Mutating a nanobody against a DUF5615 protein

The target was a DUF5615 domain-containing protein from Cytophagia, possibly just one domain of it. Its binding site combined two helical stretches with a short loop.

Target sequence: MKLLLDENVDVRFKFRFENTIHEVFTVRDMEWNGIKNGKLLQLAAEKGFNAFLCVDKNLPYQQNLTTLALPVIVLNVHRNVLPSLKQLLPDLLVLLNQTLKNQVYIVG

Starting nanobody: QVQLVETGGGLVQPGGSLRLSCTASGFTISDGYTTWYRQAPGKQRELVAVISDSGSRTNYTDSVRGRFTISRDNTKNMVYLQMNSLKPEDTAVYYCNVELQDSWGQGTQVTVSS

Structure prediction before any mutation:
Amino acid sequence: MKLLLDENVDVRFKFRFENTIHEVFTVRDMEWNGIKNGKLLQLAAEKGFNAFLCVDKNLPYQQNLTTLALPVIVLNVHRNVLPSLKQLLPDLLVLLNQTLKNQVYIVG
Amino acid sequence: QVQLVETGGGLVQPGGSLRLSCTASGFTISDGYTTWYRQAPGKQRELVAVISDSGSRTNYTDSVRGRFTISRDNTKNMVYLQMNSLKPEDTAVYYCNVELQDSWGQGTQVTVSS
Repeated sequence: MKLLLDENVDVRFKFRFENTIHEVFTVRDMEWNGIKNGKLLQLAAEKGFNAFLCVDKNLPYQQNLTTLALPVIVLNVHRNVLPSLKQLLPDLLVLLNQTLKNQVYIVG
Repeated sequence: QVQLVETGGGLVQPGGSLRLSCTASGFTISDGYTTWYRQAPGKQRELVAVISDSGSRTNYTDSVRGRFTISRDNTKNMVYLQMNSLKPEDTAVYYCNVELQDSWGQGTQVTVSS
């Protein structure tokens, strides 16, 4: 899958996917800093991304869920730090091995 | 030298059990998460099970959930896959892979046939 990480996800998290079939980019890698969430998701879908990963539990509910442009995956951690994000990898990798619908998925 | 060696495969009847082992040499297996994959002839390699570096978190594909158990023994530098209630659809070469290691073993053949 081609995955987009939100700006608030630790950039080192993308390197946990180096030996997988997934291609991971940050909002900064795409030079999309400052684009608002609704437009960001539409732009990501247009550029061939398959899912958006974030840590903000409120972000998906700020969108019209009936018209989501791509799957949104919320990384549900108590602390937004790399060790906490790494513990989600078994659940996340299994989820990413499926065909995803344009809906919100909670990991964690 | 960095190596991953898969062992424990074989021929088994439907409903049988096998325990696969993934042994690392040249690196510490607990440096990352470990994934078991399998590949049947003419098919793409598919994810089977994942275990976190500490072993505290595991997950499985739906086709094996409840039948397979991934575990690790970091003191022995090993990861295991216990496979129970085996079906002919489980026939494949099984591979382990460890996060950040660009190294694949030869795999171990599992054949489920009457």

Residues are numbered sequentially along each chain, not by an antibody scheme. All structures and outcomes here were computed, and none was measured in a lab.

At the start, the nanobody's CDR2 lay along the target helix carrying Gln87, Pro90, Asp91, Leu93 and Val94. Its CDR3 reached the target's Arg16 and the loop residue Asn19, while Tyr33 of CDR1 spanned the two regions. Each variant was made from the best design so far, called the parent, and compared with it.

1. Relative to the parent, Arg57→Leu/Leu100→Phe made the predicted interaction much weaker. The binder's Arg57 had rested against the target's Pro90 and formed a salt bridge with Asp91, while its Leu100 only grazed the target. Leucine cannot pair with a carboxylate, which may have mattered, but the variant had no reliable modelled pose in which to check.

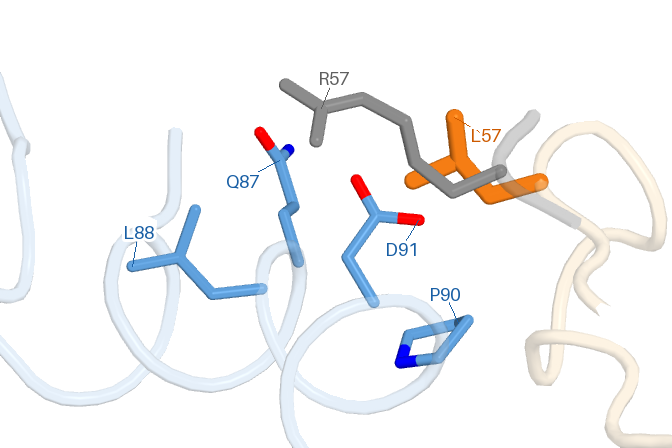
Arg57→Leu near the target's Pro90 and Asp91, with the old side chain in gray, the new one in orange and target residues in blue. Dashes in these pictures mark polar contacts in a single prediction; the description keeps to bonds found in a majority of the models.

2. The Asp53→Phe/Arg57→Pro variant was predicted to bind far worse. The binder's Asp53 had sat at the fringe of the target's Lys86 and Gln87, a polar spot for a phenyl ring. Proline at 57 removed the charge facing target Asp91 and would also constrain the backbone. No dependable complex emerged, so the blame could not be divided.

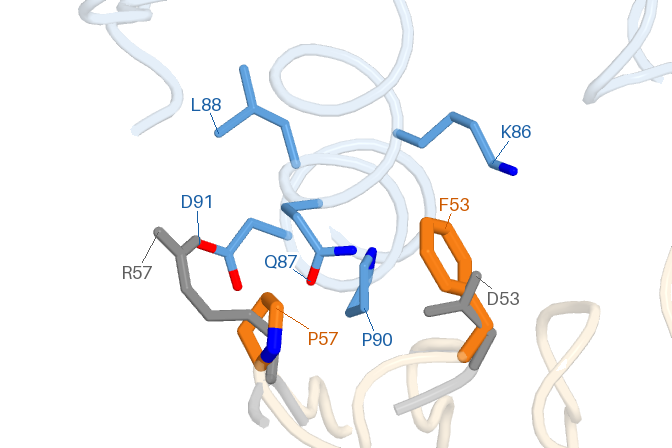
Asp53→Phe/Arg57→Pro laid onto the parent's pose, beside the target's Lys86, Gln87, Pro90 and Asp91.

3. In this binder, Val50→Tyr/Glu99→Ser sharply reduced predicted binding and left the docking uncertain. The binder's Val50 had nestled against the target's Pro90 and Leu93, and its Glu99 had formed a salt bridge with target Arg16. Tyrosine may have crowded the first site, and serine had no charge to offer the second.

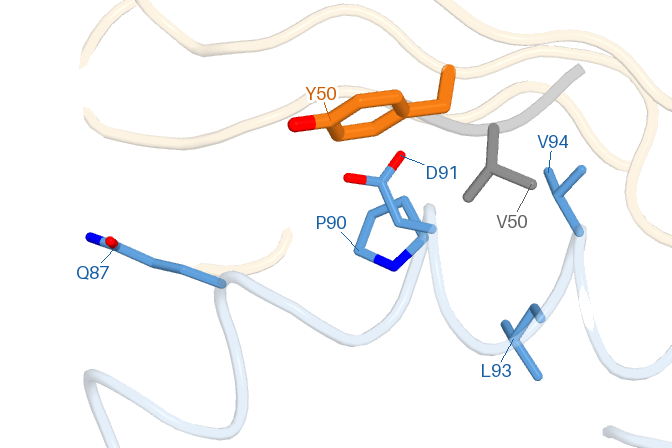
Val50→Tyr beside the target's Pro90, Leu93 and Val94.

4. With Val50→Trp/Arg57→His, the modelled interaction was badly undermined, and the nanobody could not be placed with confidence. Tryptophan put an even larger ring where valine had met the target's Pro90 and Leu93. Histidine, shorter than arginine and mostly neutral, was probably a poor partner for target Asp91.

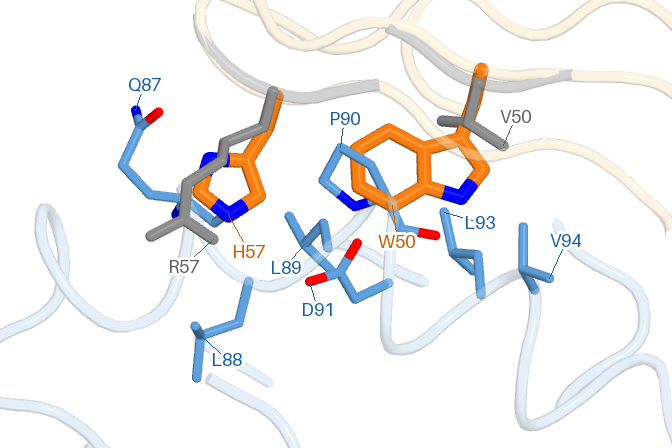
Val50→Trp/Arg57→His laid onto the parent's pose, near the target's Pro90, Asp91 and Leu93.

5. Compared with the parent, Val50→Trp/Asp53→Ser made the computed interaction far weaker, again without a trustworthy pose. This time the binder kept Arg57, and the second mutation affected only a marginal contact with the target's Lys86 and Gln87. That pointed toward excess bulk at binder position 50, although tryptophan was never tried alone.

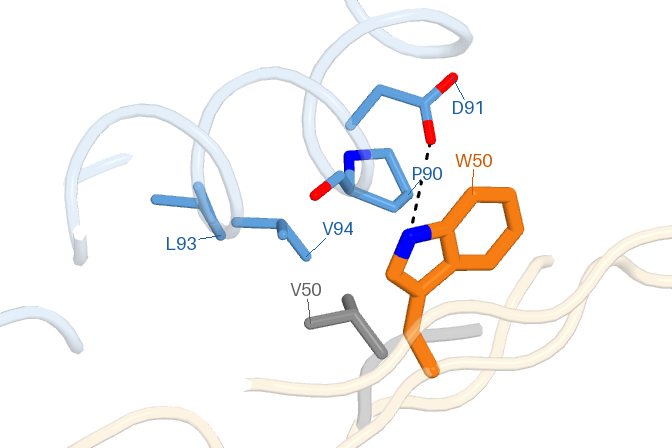
Val50→Trp beside the target's Pro90, Leu93 and Val94.

6. The Ser52→Asn/Ser54→Asp variant was predicted to bind better. The binder's Asn52 kept serine's contact with the target's Pro90 and added a hydrogen bond to Gln87, plausibly because its amide reached farther. Its Asp54, like the serine before it, only brushed that glutamine. In CDR3, the backbone of Leu100 gained a hydrogen bond to target Asn19. This variant became the parent.

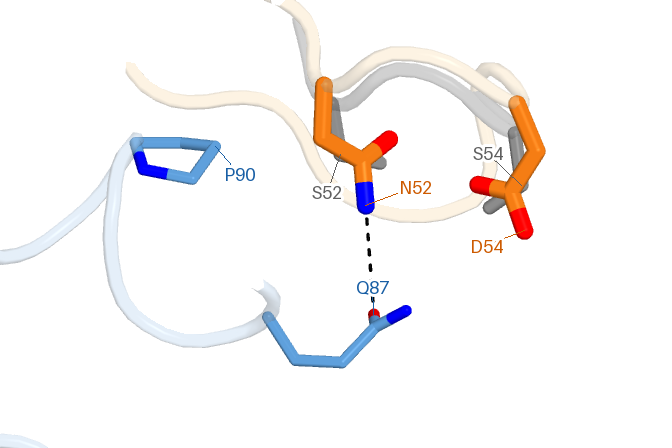
Ser52→Asn/Ser54→Asp near the target's Gln87 and Pro90.

7. Tyr33→Arg/Leu100→Phe greatly reduced predicted binding. The binder's Arg33 preserved tyrosine's hydrogen bond to the backbone of target Arg16 and its contacts with Leu89 and Leu93, but set a positive charge near that same arginine, a likely source of repulsion. Binder Phe100 leaned on target Arg16 and gave up the backbone bond to Asn19. The binder also lost packing between its Val50 and target Leu93, and between its Glu99 and target Arg16.

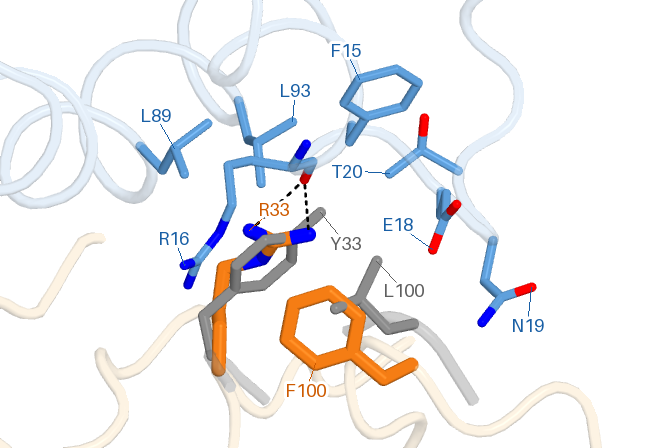
Tyr33→Arg/Leu100→Phe near the target's Arg16, Asn19, Leu89 and Leu93.

8. Asp54→Thr/Asn59→Val/Glu99→Tyr/Leu100→Gln severely undermined the predicted interaction. The binder's Asn59 had lain against the target's Pro90, Asp91 and Val94 and hydrogen-bonded to the aspartate, which valine's side chain cannot do. Tyrosine at 99 removed the charge that paired with target Arg16. Either loss could have hurt, but four mutations and an unresolved pose left the cause open.

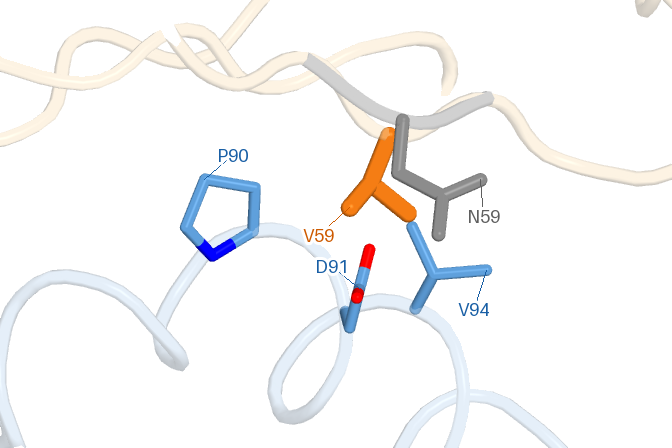
Asn59→Val laid onto the parent's pose, beside the target's Pro90, Asp91 and Val94.

9. Relative to the parent, Val50→Thr/Asp54→Leu/Thr58→Arg/Leu100→Lys made the modelled interaction much weaker. The binder's Thr50 still touched the target's Pro90 but lost Leu93, suggesting that a hydroxyl suited this greasy patch poorly even at valine's size. Binder Leu54 made no lasting contact, Ser56 lost its hydrogen bond to target Gln87, and position 58 stayed peripheral. The backbone bond to target Asn19 shifted from binder position 100 to Glu99.

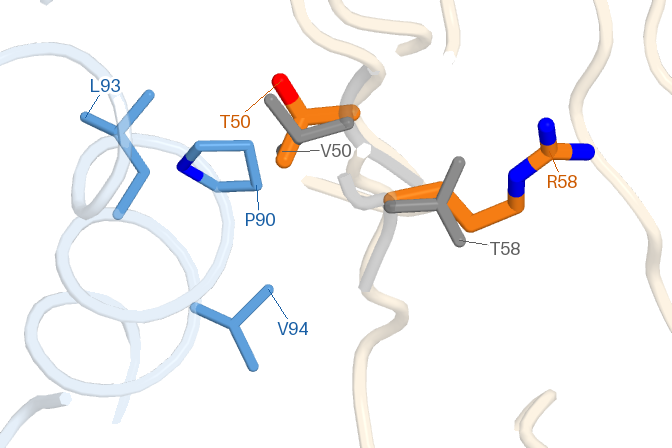
Val50→Thr/Thr58→Arg with the target's Pro90, Leu93 and Val94.

10. The Ser56→Val/Arg57→Pro variant was expected to bind far worse, and its placement on the target was unreliable. Valine removed the hydroxyl that had bonded to the target's Gln87. Proline again replaced the long side chain that had lain against target Pro90 and reached Asp91, and it may have distorted CDR2 as well.

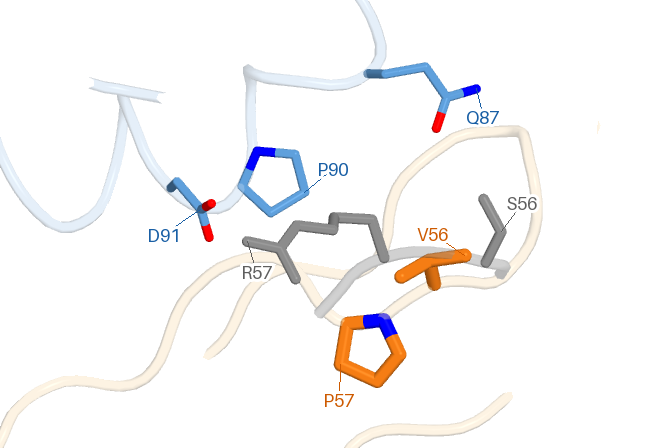
Ser56→Val/Arg57→Pro laid onto the parent's pose, near the target's Gln87, Pro90 and Asp91.

11. In this binder, Asn52→Glu/Thr58→Lys cut predicted binding sharply. The binder's Glu52 touched the target's Lys86 and Pro90, but lost the hydrogen bond to Gln87 and formed no salt bridge in exchange. Its Lys58 stayed at the margin. Binder Val50 lost target Leu93, and the backbone bond to target Asn19 moved from binder Leu100 to Val98. A neutral amide seemed the better fit at 52.

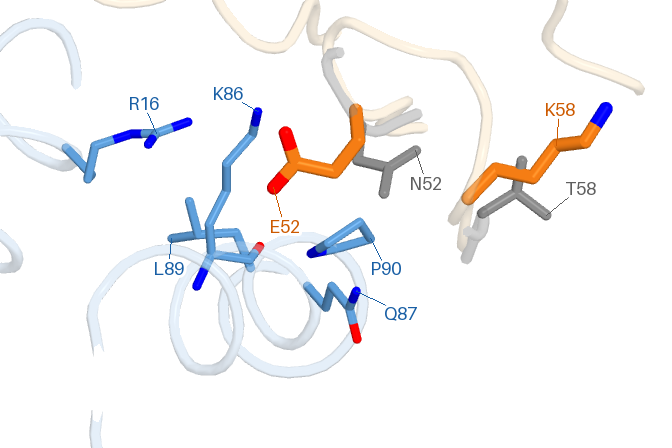
Asn52→Glu/Thr58→Lys with the target's Lys86, Gln87 and Pro90.

12. With Asn59→Asp/Asp102→Trp, the computed interaction was undermined. The binder's Asp59 kept asparagine's packing against the target's Pro90, Asp91 and Val94, but the hydrogen bond to Asp91 gave way to two neighboring negative charges, the likeliest cost. Binder Trp102 only skimmed the target's Glu18 and Asn19. A new backbone bond from binder Val98 to target Asn19 was not enough to compensate.

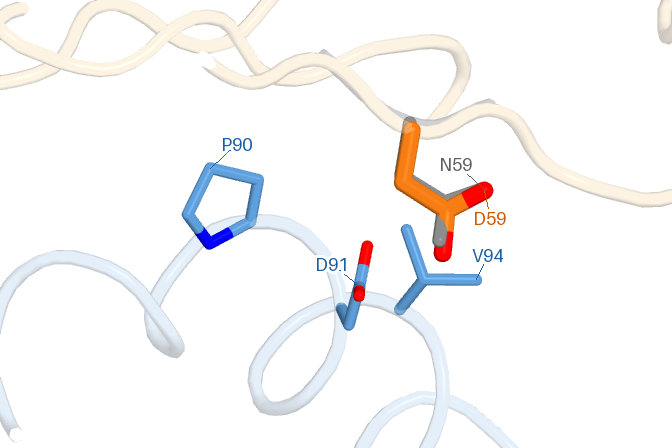
Asn59→Asp beside the target's Pro90, Asp91 and Val94.

13. Against the parent, Arg57→Lys/Asn59→Tyr made the predicted interaction far weaker, with no convincing docked arrangement. Both binder residues had engaged the target's Pro90 and Asp91. Lysine preserved the charge at 57, so charge there was not sufficient. Arginine's broad, flat tip may have been missed, or tyrosine may have been too large for asparagine's place.

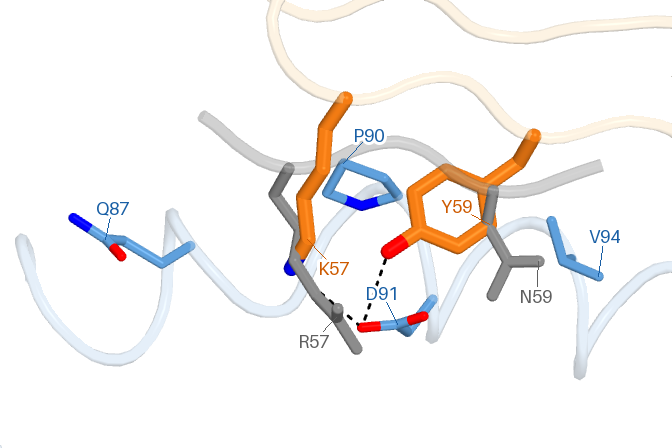
Arg57→Lys/Asn59→Tyr near the target's Pro90, Asp91 and Val94.

14. The Leu100→Lys/Asp102→Arg variant was predicted to bind better. The binder's Lys100 had no stable target contact and lost the backbone bond to Asn19, while its Arg102 lay loosely by the target's Glu18 and Asn19. However, the binder's own Asn97 and the backbone of its Val98 both gained hydrogen bonds to target Asn19. A more positive CDR3 may also have suited the acidic Glu18, though no salt bridge appeared. Both mutations were carried into the new parent.

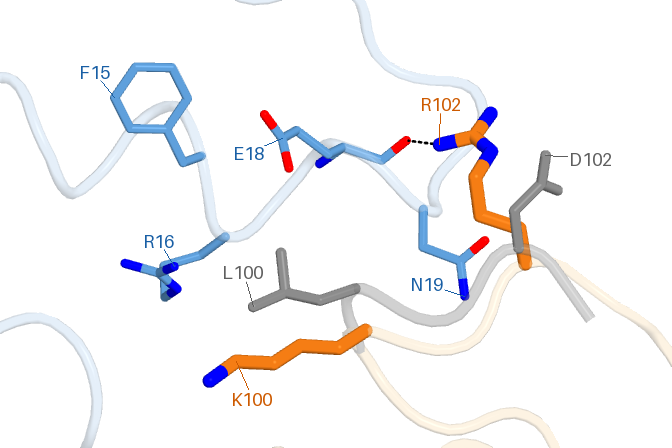
Leu100→Lys/Asp102→Arg near the target's Arg16, Glu18 and Asn19.

15. Asp54→Leu/Asn59→Asp reduced predicted binding. As in variant 12, the binder's Asp59 traded a hydrogen bond with the target's Asp91 for a like-charge encounter. Binder Leu54 made no sustained contact, and both Asn52 and Ser56 lost their hydrogen bonds to target Gln87. The Ser56 bond had also vanished in variant 9, hinting that leucine at 54 unsettled the loop.

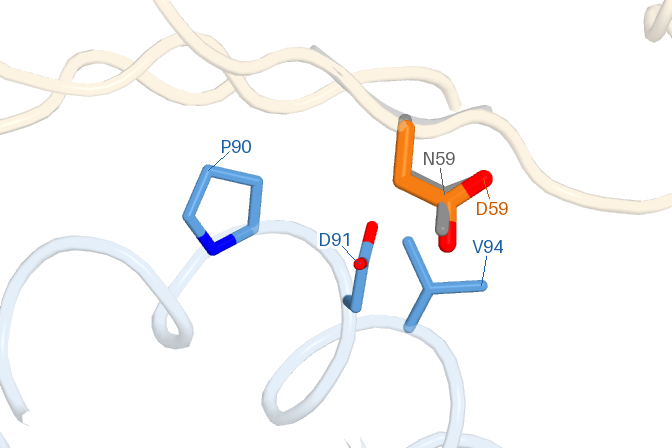
Asn59→Asp next to the target's Pro90, Asp91 and Val94.

16. Tyr33→Phe/Val50→Asp heavily undermined the modelled interaction, and no credible pose was found. Phenylalanine kept the ring that had met the target's Leu89 and Leu93, but lacked the hydroxyl to bond with the backbone of Arg16. Aspartate put a charge where valine had faced target Pro90 and Leu93, and burying it would probably be costly.

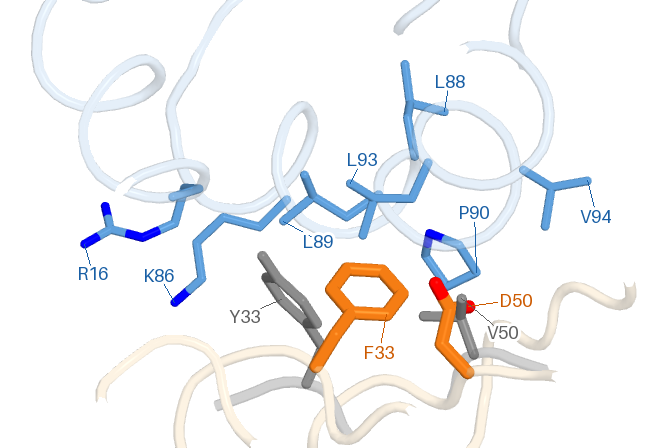
Tyr33→Phe/Val50→Asp laid onto the parent's pose, among the target's Arg16, Leu89, Pro90 and Leu93.

17. Relative to the parent, Ser30→Lys/Val50→Pro/Ser56→Asn/Lys100→Gly made the predicted interaction stronger. The binder's compact, nonpolar Pro50 kept the target's Pro90 and Leu93 and added Val94. Its Gly100 restored the backbone bond to target Asn19, replacing the bonds from binder Asn97 and Val98. Binder Tyr33 now pressed against target Arg16, and framework Leu47 against the target's Val94 and Asn97. The binder's Lys30 and Asn56 made no lasting contacts, so the bond from 56 to target Gln87 was gone, as was the salt bridge from binder Arg57 to target Asp91. Closer packing may have outweighed those losses, though no single mutation could be credited. All four passed into the new parent.

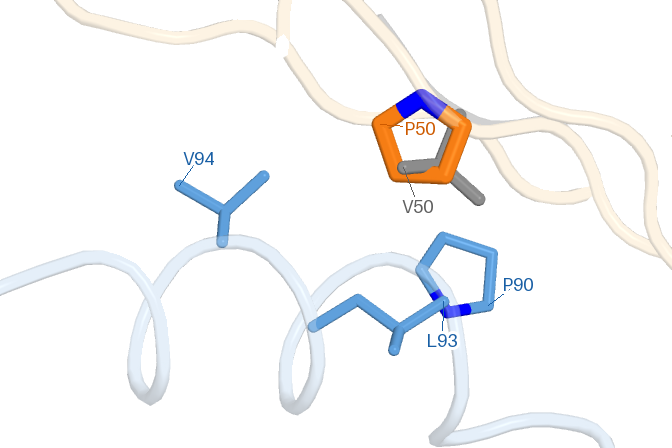
Val50→Pro beside the target's Pro90, Leu93 and Val94.

18. The Pro50→Arg/Asn56→Leu/Arg57→Gln/Arg102→Lys variant was predicted to bind much worse and had no well-defined pose. Arginine at 50 brought both bulk and charge to the target's nonpolar Pro90, Leu93 and Val94, making it the leading suspect. The variant also replaced two engaged binder arginines: Arg57, which had rested against target Pro90, and Arg102, which in this parent touched and hydrogen-bonded to target Asn19.

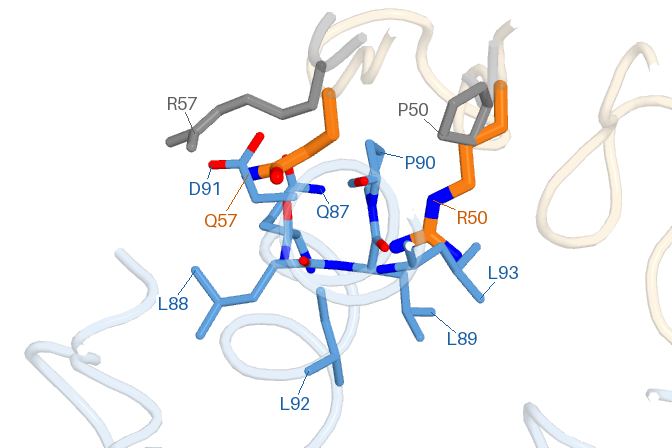
Pro50→Arg/Arg57→Gln laid onto the parent's pose, near the target's Pro90, Asp91 and Leu93.

19. In this binder, Gly100→His/Arg102→Leu reduced computed binding. The binder's His100 kept the backbone bond to the target's Asn19 and added a hydrogen bond to Glu18, while its Leu102 still touched Asn19 but could not hydrogen-bond through its side chain. Binder Arg57 gained contact with target Gln87, but Leu47 came away from the target's Val94 and Asn97. The losses apparently outweighed the gains, and the parent was kept.

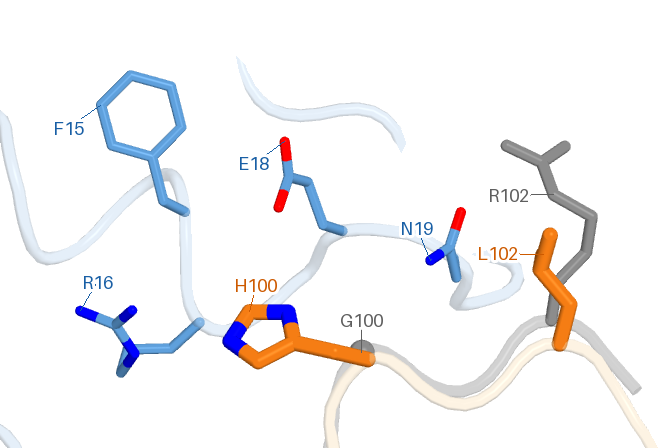
Gly100→His/Arg102→Leu near the target's Arg16, Glu18 and Asn19.

The best design overall was variant 17, which had a confidently modelled interface and was predicted to bind far better than the starting nanobody. Its net changes were Ser30→Lys/Val50→Pro/Ser52→Asn/Ser54→Asp/Ser56→Asn/Leu100→Gly/Asp102→Arg.

Final nanobody: QVQLVETGGGLVQPGGSLRLSCTASGFTIKDGYTTWYRQAPGKQRELVAPINDDGNRTNYTDSVRGRFTISRDNTKNMVYLQMNSLKPEDTAVYYCNVEGQRSWGQGTQVTVSS

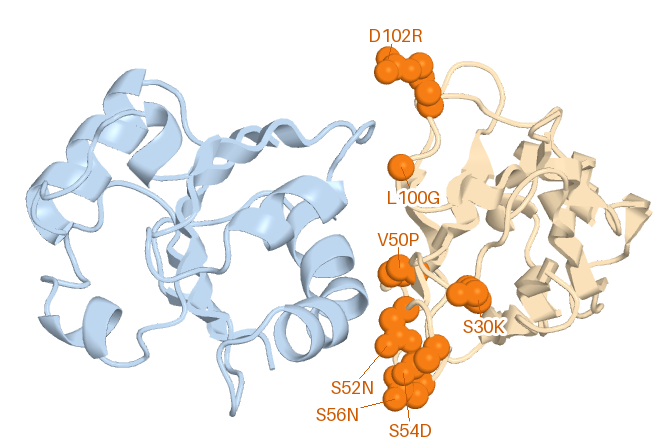
The final complex, with the target in pale blue, the binder in pale orange and side chains that differ from the start as orange spheres.

Since mutations always came in groups, preferences at single positions remained inferences. Over the target's Pro90, Leu93 and Val94, the predictions favored a compact, nonpolar residue at binder position 50, proline or valine, with framework Leu47 alongside. Around that patch they favored polar binder side chains: Asn52 bonding to target Gln87, Asn59 bonding to target Asp91, and Asp53, which ended up in a salt bridge with target Lys86. Every variant that replaced binder Arg57 fared far worse, yet its salt bridge proved dispensable, so its packing against target Pro90 may have mattered more.

At the target's Arg16, the predictions favored the binder's Tyr33 for its ring and hydroxyl, and its Glu99 for the opposite charge. Target Asn19 was served by hydrogen bonds from CDR3, finally from the backbone of Gly100 and from Arg102. The changes to avoid, on these predictions, were bulky, polar or charged residues at binder position 50, a positive charge at 33 beside the target's Arg16, and a negative charge at 59 beside its Asp91.